Student: The target is a thiamine pyrophosphate enzyme N-terminal TPP-binding domain-containing protein from a Thorarchaeota archaeon, possibly just one domain of it: MNTTKFGVPGSLLKDHIGDADIPCTDEGEAMAMACGAWLAGKEPSVYMQNSGLGNCVDIITSLYKPYKIPLPKLLLSLRRKPEHHRFMGSITVKLLRLLEYPQGKVTIIEEK

The starting design is a 93-residue minibinder: GYGVIKYFMKALKYLFKVPTAEALEKLADVIEENYPPDPDYLELLEEIIEILREILEKFKKEGDEKRAKEIENAIKRFEEIKAAYKALLRRRQ

This is the structural model for those sequences.
Amino acid sequence: MNTTKFGVPGSLLKDHIGDADIPCTDEGEAMAMACGAWLAGKEPSVYMQNSGLGNCVDIITSLYKPYKIPLPKLLLSLRRKPEHHRFMGSITVKLLRLLEYPQGKVTIIEEK
Amino acid sequence: GYGVIKYFMKALKYLFKVPTAEALEKLADVIEENYPPDPDYLELLEEIIEILREILEKFKKEGDEKRAKEIENAIKRFEEIKAAYKALLRRRQ
Repeated sequence: MNTTKFGVPGSLLKDHIGDADIPCTDEGEAMAMACGAWLAGKEPSVYMQNSGLGNCVDIITSLYKPYKIPLPKLLLSLRRKPEHHRFMGSITVKLLRLLEYPQGKVTIIEEK
Repeated sequence: GYGVIKYFMKALKYLFKVPTAEALEKLADVIEENYPPDPDYLELLEEIIEILREILEKFKKEGDEKRAKEIENAIKRFEEIKAAYKALLRRRQ
């Protein structure tokens, strides 16, 4: 298998978790495991709720960026429930820009 | 936050389950290209070498000479990186 998915599953992401899904306890762990998969010659993907991107700032800025490790494909779920989801969506986009996350590697999935 | 060594050790959890020669070379390349001012890299290299020695003994007991040789080569590479890092630290003092 050429791709391996890591993430912290939420109820809204169940339909997007594939056969190679390796659930993790937090988003930082998912990003660390994705780095290991890349080292092993795989094409890693990471999935999380959009608010979990904040838990990845440290590993992105301390491991991925300084050591020129390519960032994994990122699947972000965006909740539509409470009114604050518009604010969270704006924060998520701004944070991706600040981290210089490659736009072609990010997929945002709106959940009902 | 975590130091970079802790993130590497978490990434290695995936890698060391079944390490290939190609994966070990890539890890060595990443470490060697990014010799940091952080002294924790000697500790990381020592941990990697220790784990690889355990893996080497497993392959020797199983009679898997090809895999044992691949692990021996990887250990030699990480030992060379460790020696070079020690020399760098002496020059910077």

What does the site look like?

Tutor: It is largely nonpolar. One helical stretch of the target supplies A32, M33 and C35 through A40, with F6 and I22 nearby. Another supplies D58, I59, S62 and L63, followed by a loop carrying Y67, K68 and I69. The binder meets this surface mainly with its first two helices.

Every structure and binding outcome here comes from computation, not experiment. Each candidate is compared with the parent sequence, the best design up to that point.

Student: The first candidate is A11Y/Y14S, in the binder's first helix. A11 sits against target C35, while Y14 covers target F6, I22, M33, G36, A37 and A40. What happens?

Tutor: The pair is predicted to destabilize the complex severely, and no reliable binding arrangement emerges. Tyrosine may be too bulky for alanine's place, and serine offers little to a nonpolar patch. Either could be responsible.

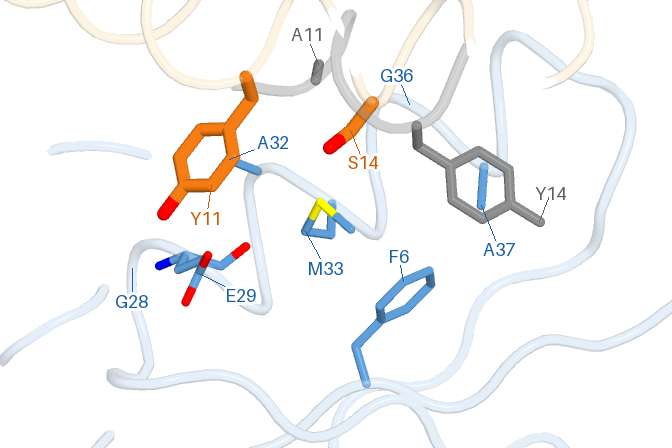
A11Y/Y14S is overlaid on the parent's pose near target M33, G36 and A37, with old side chains gray, new ones orange and target residues blue. Each close-up shows one of several predicted models, with close polar atoms joined by dashes; only those that persist from model to model count as bonds in the text.

Student: What about G1K? The binder's first residue makes no lasting contact with the target.

Tutor: Predicted binding is essentially unchanged. Lysine finds no partner either, so its charge probably has little to act on. The parent sequence stays.

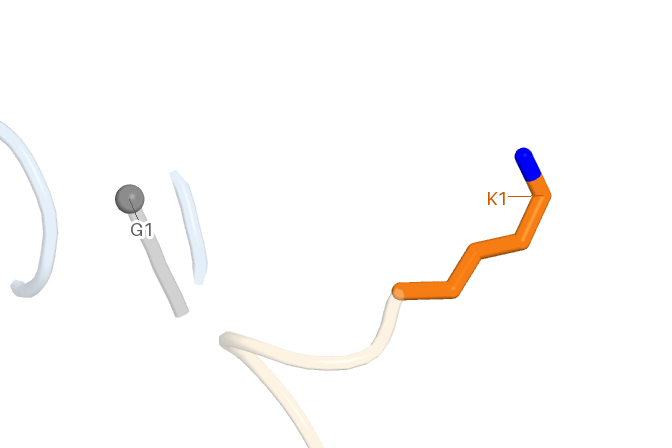
G1K is shown with the old binder overlaid on the new pose and no target residue close enough to draw.

Student: And G1R/K26V? G1 is free, while K26, in the second helix, lies along target W38 and L39 and hydrogen-bonds to the W38 backbone.

Tutor: This is predicted to diminish binding, and the binder's placement becomes uncertain. Since position 1 tolerates a positive charge, I suspect K26V, though it isn't tested alone. Valine lacks both lysine's reach and its hydrogen-bonding amine.

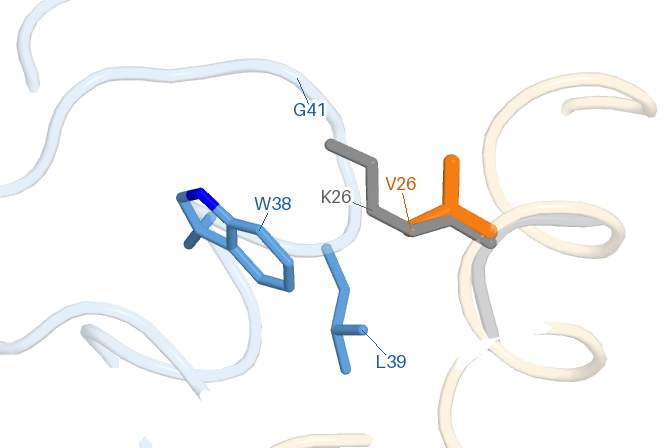
K26V is shown beside target W38, L39 and G41.

Student: Next is G1S/K10I. G1 has no partner, and K10, in the first helix, touches target A32.

Tutor: Together they are predicted to boost binding, and this becomes the parent sequence. S1 stays clear of the target, while I10 meets both A32 and M33. Elsewhere, binder L15 loses touch with target A40. A nonpolar side chain plausibly suits alanine and methionine better than a charged one, although the two mutations aren't separated.

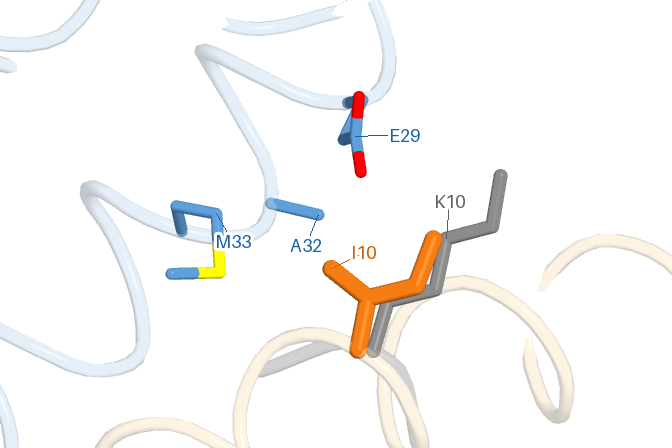
K10I is shown near target E29, A32 and M33.

Student: How does Y14H/K26Y fare? In this parent, Y14 covers its patch and also hydrogen-bonds to the backbone of target T3. K26 still holds W38 and L39.

Tutor: It is predicted to diminish binding sharply. The binder shifts, and H14 retains only target F6 and M33. Y26 touches target W38 and K68 and hydrogen-bonds to the K68 backbone instead. Binder T20, A23 and I31 gain contacts, but I10 leaves target M33 and N34 leaves target Y67. Histidine may be too polar for the patch, or the ring at 26 may displace the binder.

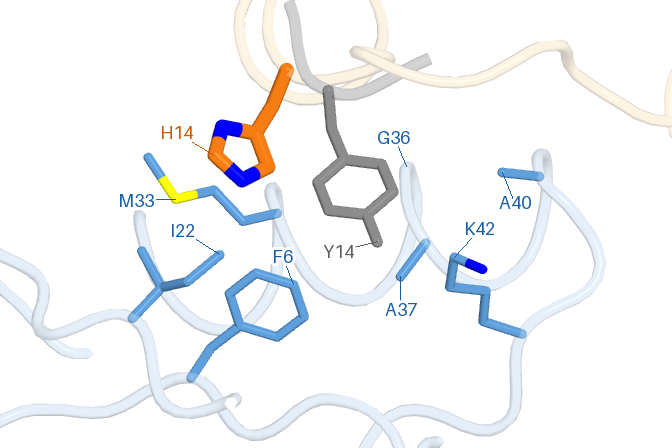
Y14H is shown among target F6, I22, M33, G36, A37 and A40.

Student: L27P/N34I changes the second helix. L27 touches target L39, while N34 rests against target Y67 and hydrogen-bonds to its backbone and to K68.

Tutor: That is predicted to destabilize the complex greatly, leaving no dependable pose. Proline tends to disrupt helices, and isoleucine's side chain cannot make asparagine's hydrogen bonds, so both are plausible causes.

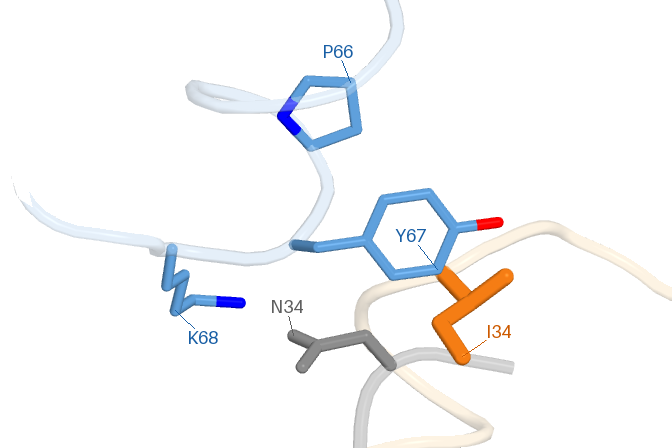
N34I is overlaid on the parent's pose beside target P66, Y67 and K68.

Student: What about Y7F/L15R, in the first helix? Y7 contacts target D58 and I59, with a hydrogen bond to D58, and L15 touches target L39.

Tutor: The pair is predicted to diminish binding drastically, and the model cannot place the binder with confidence. Phenylalanine lacks the hydroxyl that can bond to D58, while arginine brings a charge to a leucine contact. Their shares of the loss are unknown.

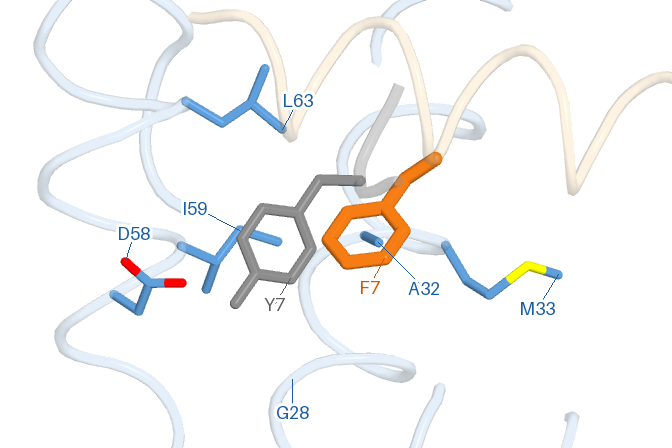
Y7F is overlaid on the parent's pose near target D58, I59 and L63.

Student: And Y7I/F8Y? Y7 has those same partners, and its neighbor F8 lies against target L63 and Y67.

Tutor: These are predicted to destabilize the complex heavily, again without a trustworthy pose. Isoleucine gives up both the ring and the bond to D58, and a hydroxyl at position 8 may fit poorly against L63.

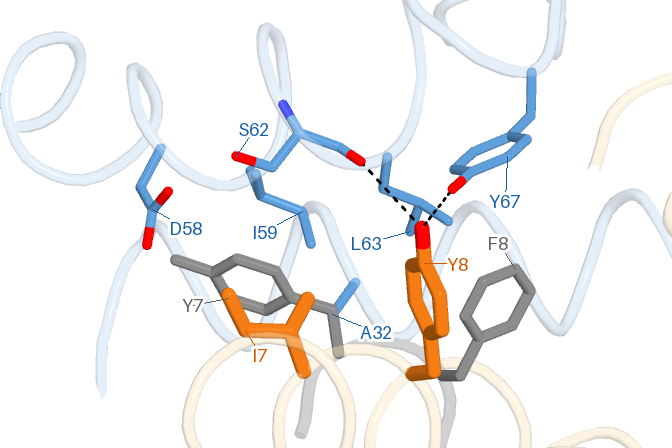
Y7I/F8Y is shown near target D58, I59, L63 and Y67.

Student: V4D/K26E introduces acids. V4, in the first helix, touches target S62 and Y67, and K26 has its W38 and L39 contacts.

Tutor: The combination is predicted to diminish binding by a wide margin. D4 keeps S62 and hydrogen-bonds to Y67, but no longer nestles against it. E26 touches only W38, without the backbone bond, while binder L15 regains target A40. Glutamate cannot donate a hydrogen bond as lysine does, and partly burying aspartate may cost more than its new bond repays.

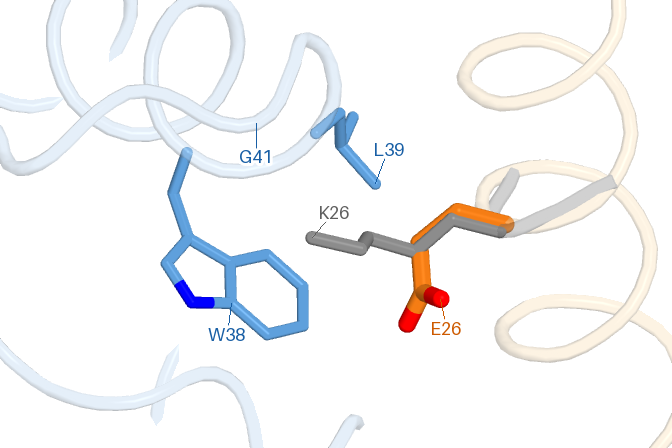
K26E is shown beside target W38, L39 and G41.

Student: Then comes Y85L, in the fourth helix, where the tyrosine has no persistent target contact.

Tutor: This single mutation is predicted to stabilize the complex, so it joins the parent sequence. L85 doesn't reach the target either, though binder L15 now touches target A40. Leucine favors helices and might subtly adjust the binder's fold, but the contacts don't establish a cause.

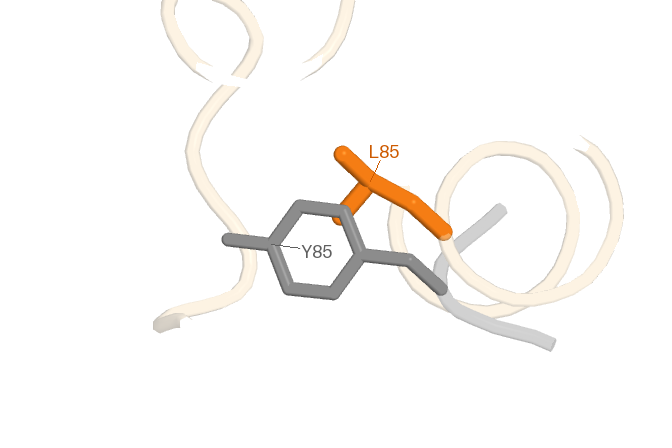
Y85L is shown with no target residue close enough to draw.

Student: What of Y14I/A74S? Y14 now touches target M1 and T3 as well as its usual patch, keeping the T3 backbone bond. A74, in the fourth helix, is off the interface.

Tutor: They are predicted to boost binding, and both carry forward in the parent sequence. I14 touches just target M33, G36 and A37, and S74 has no partner. So tyrosine's wide reach and hydrogen bond are dispensable. A compact nonpolar group may sit more comfortably over glycine and alanine, but a contribution from A74S can't be excluded.

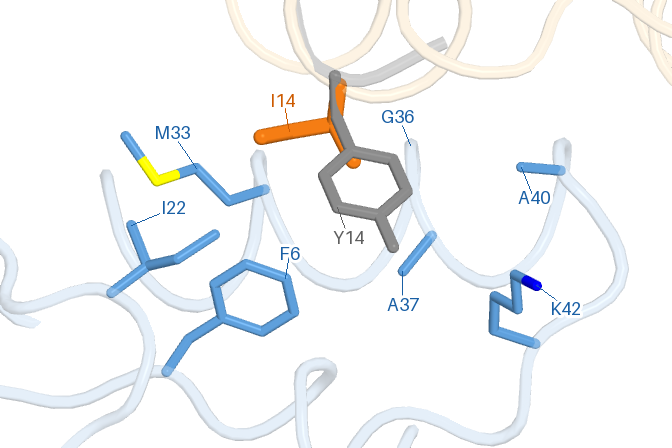
Y14I is shown near target M33, G36 and A37, with F6 and I22 also drawn.

Student: Next is Y7H/E70D. In this parent, Y7 touches target A32, D58, I59 and L63 and hydrogen-bonds to D58. E70, in the fourth helix, has no target partner.

Tutor: This candidate is predicted to destabilize the complex. H7 still bonds to D58 and touches I59, but loses A32 and L63, while D70 stays away from the target. The smaller ring may leave the space underfilled.

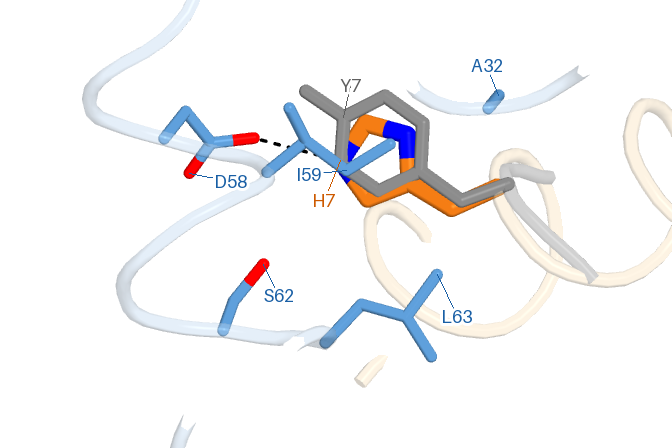
Y7H, from Y7H/E70D, is shown near target A32, D58, I59 and L63.

Student: And Y7H alone, replacing that same tyrosine?

Tutor: It too is predicted to diminish binding, which isolates a cost to this mutation. H7 again keeps the D58 bond and I59, and binder V4 trades target Y67 for L63. The hydrogen bond is apparently not enough without tyrosine's larger, less polar ring.

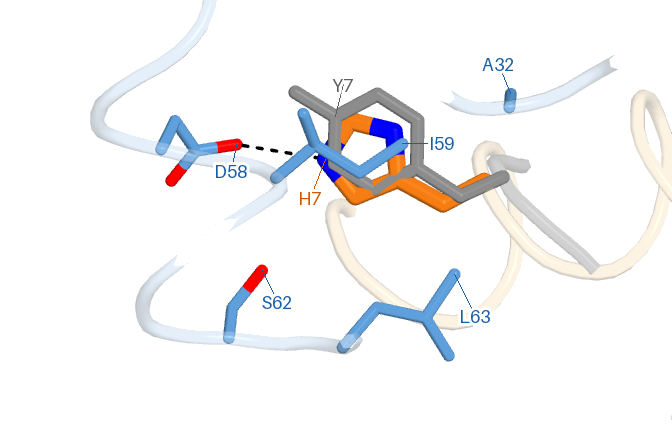
Y7H on its own is shown near target A32, D58, I59 and L63.

Student: How about E70D/L88K? Both residues are in the fourth helix, and neither engages the target.

Tutor: Predicted binding holds about level, so the parent sequence stays. Neither replacement gains a contact. That fits with histidine causing the loss in Y7H/E70D.

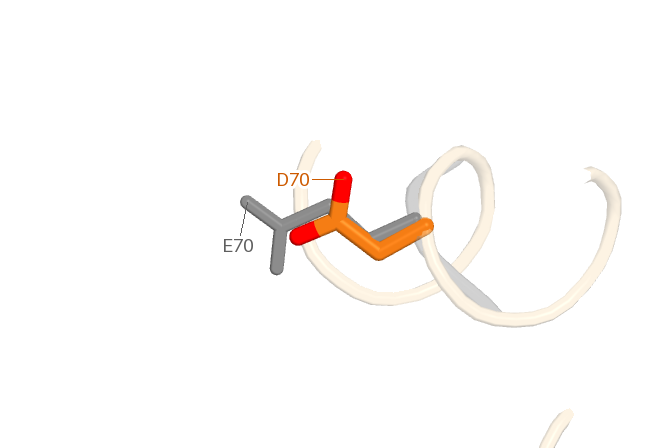
E70D is shown with no target residue close enough to draw.

Student: What about Y7H/I81V? Y7 has the partners just described, and I81, in the fourth helix, has none on the target.

Tutor: Together they are predicted to destabilize the complex badly. H7 bonds to D58 and touches I59 and L63, binder V4 gains target L63, and V81 remains off the interface. Those contacts don't explain a loss larger than with Y7H alone. Valine might loosen the binder's own packing, but that is a guess.

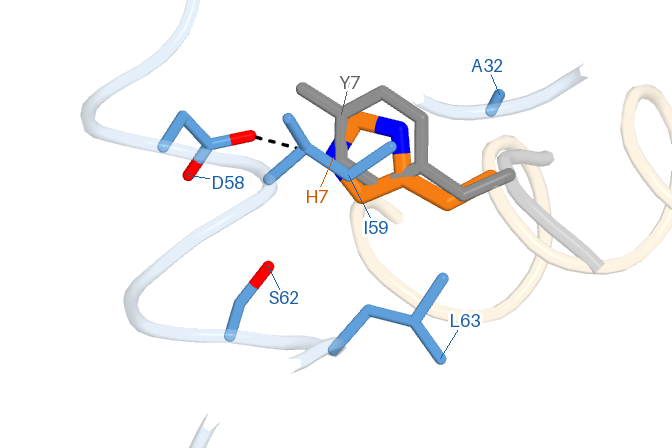
Y7H, from Y7H/I81V, is shown near target A32, D58, I59 and L63.

Student: And K6R/N73K? Neither K6, in the first helix, nor N73, in the fourth, holds on to the target.

Tutor: No appreciable change in binding is predicted. Neither new side chain engages the target, which probably explains it, and the parent sequence stays.

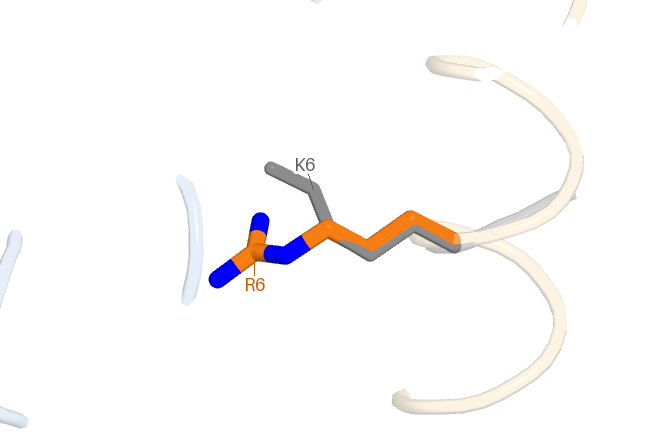
K6R is shown with no target residue close enough to draw.

Student: Which design is best overall?

Tutor: The one carrying G1S/K10I/Y14I/A74S/Y85L. It is predicted to boost binding greatly over the start, with a confidently modelled interface.

Its sequence is: SYGVIKYFMIALKILFKVPTAEALEKLADVIEENYPPDPDYLELLEEIIEILREILEKFKKEGDEKRAKEIENSIKRFEEIKAALKALLRRRQ

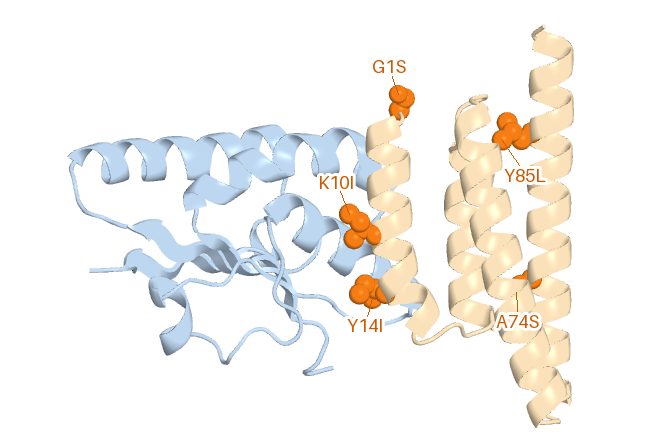
The final complex has the target in pale blue, the binder in pale orange and side chains that differ from the start as orange spheres.

Student: So what does this target want from a binder?

Tutor: The predictions favor a mostly nonpolar face on the binder's first helix. I10 covers target A32 and M33, a small A11 meets C35, I14 lies over M33, G36 and A37, and L15 meets L39 and A40. Binder V4 and F8 rest against target Y67, also touching S62 and L63 respectively. Tyrosine is favored at binder position 7, where it combines nonpolar contact with a hydrogen bond to target D58.

Beyond that helix, the favored design keeps K26 bonded to the target's W38 backbone and N34 bonded to target K68. Binder V30 touches target Y67 and I69, and Y41 hydrogen-bonds to Y67, though neither is varied. Leucine is favored at binder position 85, despite lying off the interface.

The predictions argue most directly against histidine at binder position 7. With less certainty, because the mutations come in pairs, they disfavor bulk at 11, serine or histidine at 14, charge at 4 or 15, a hydroxyl at 8, proline at 27, and giving up the hydrogen-bonding side chains at 7, 26 and 34.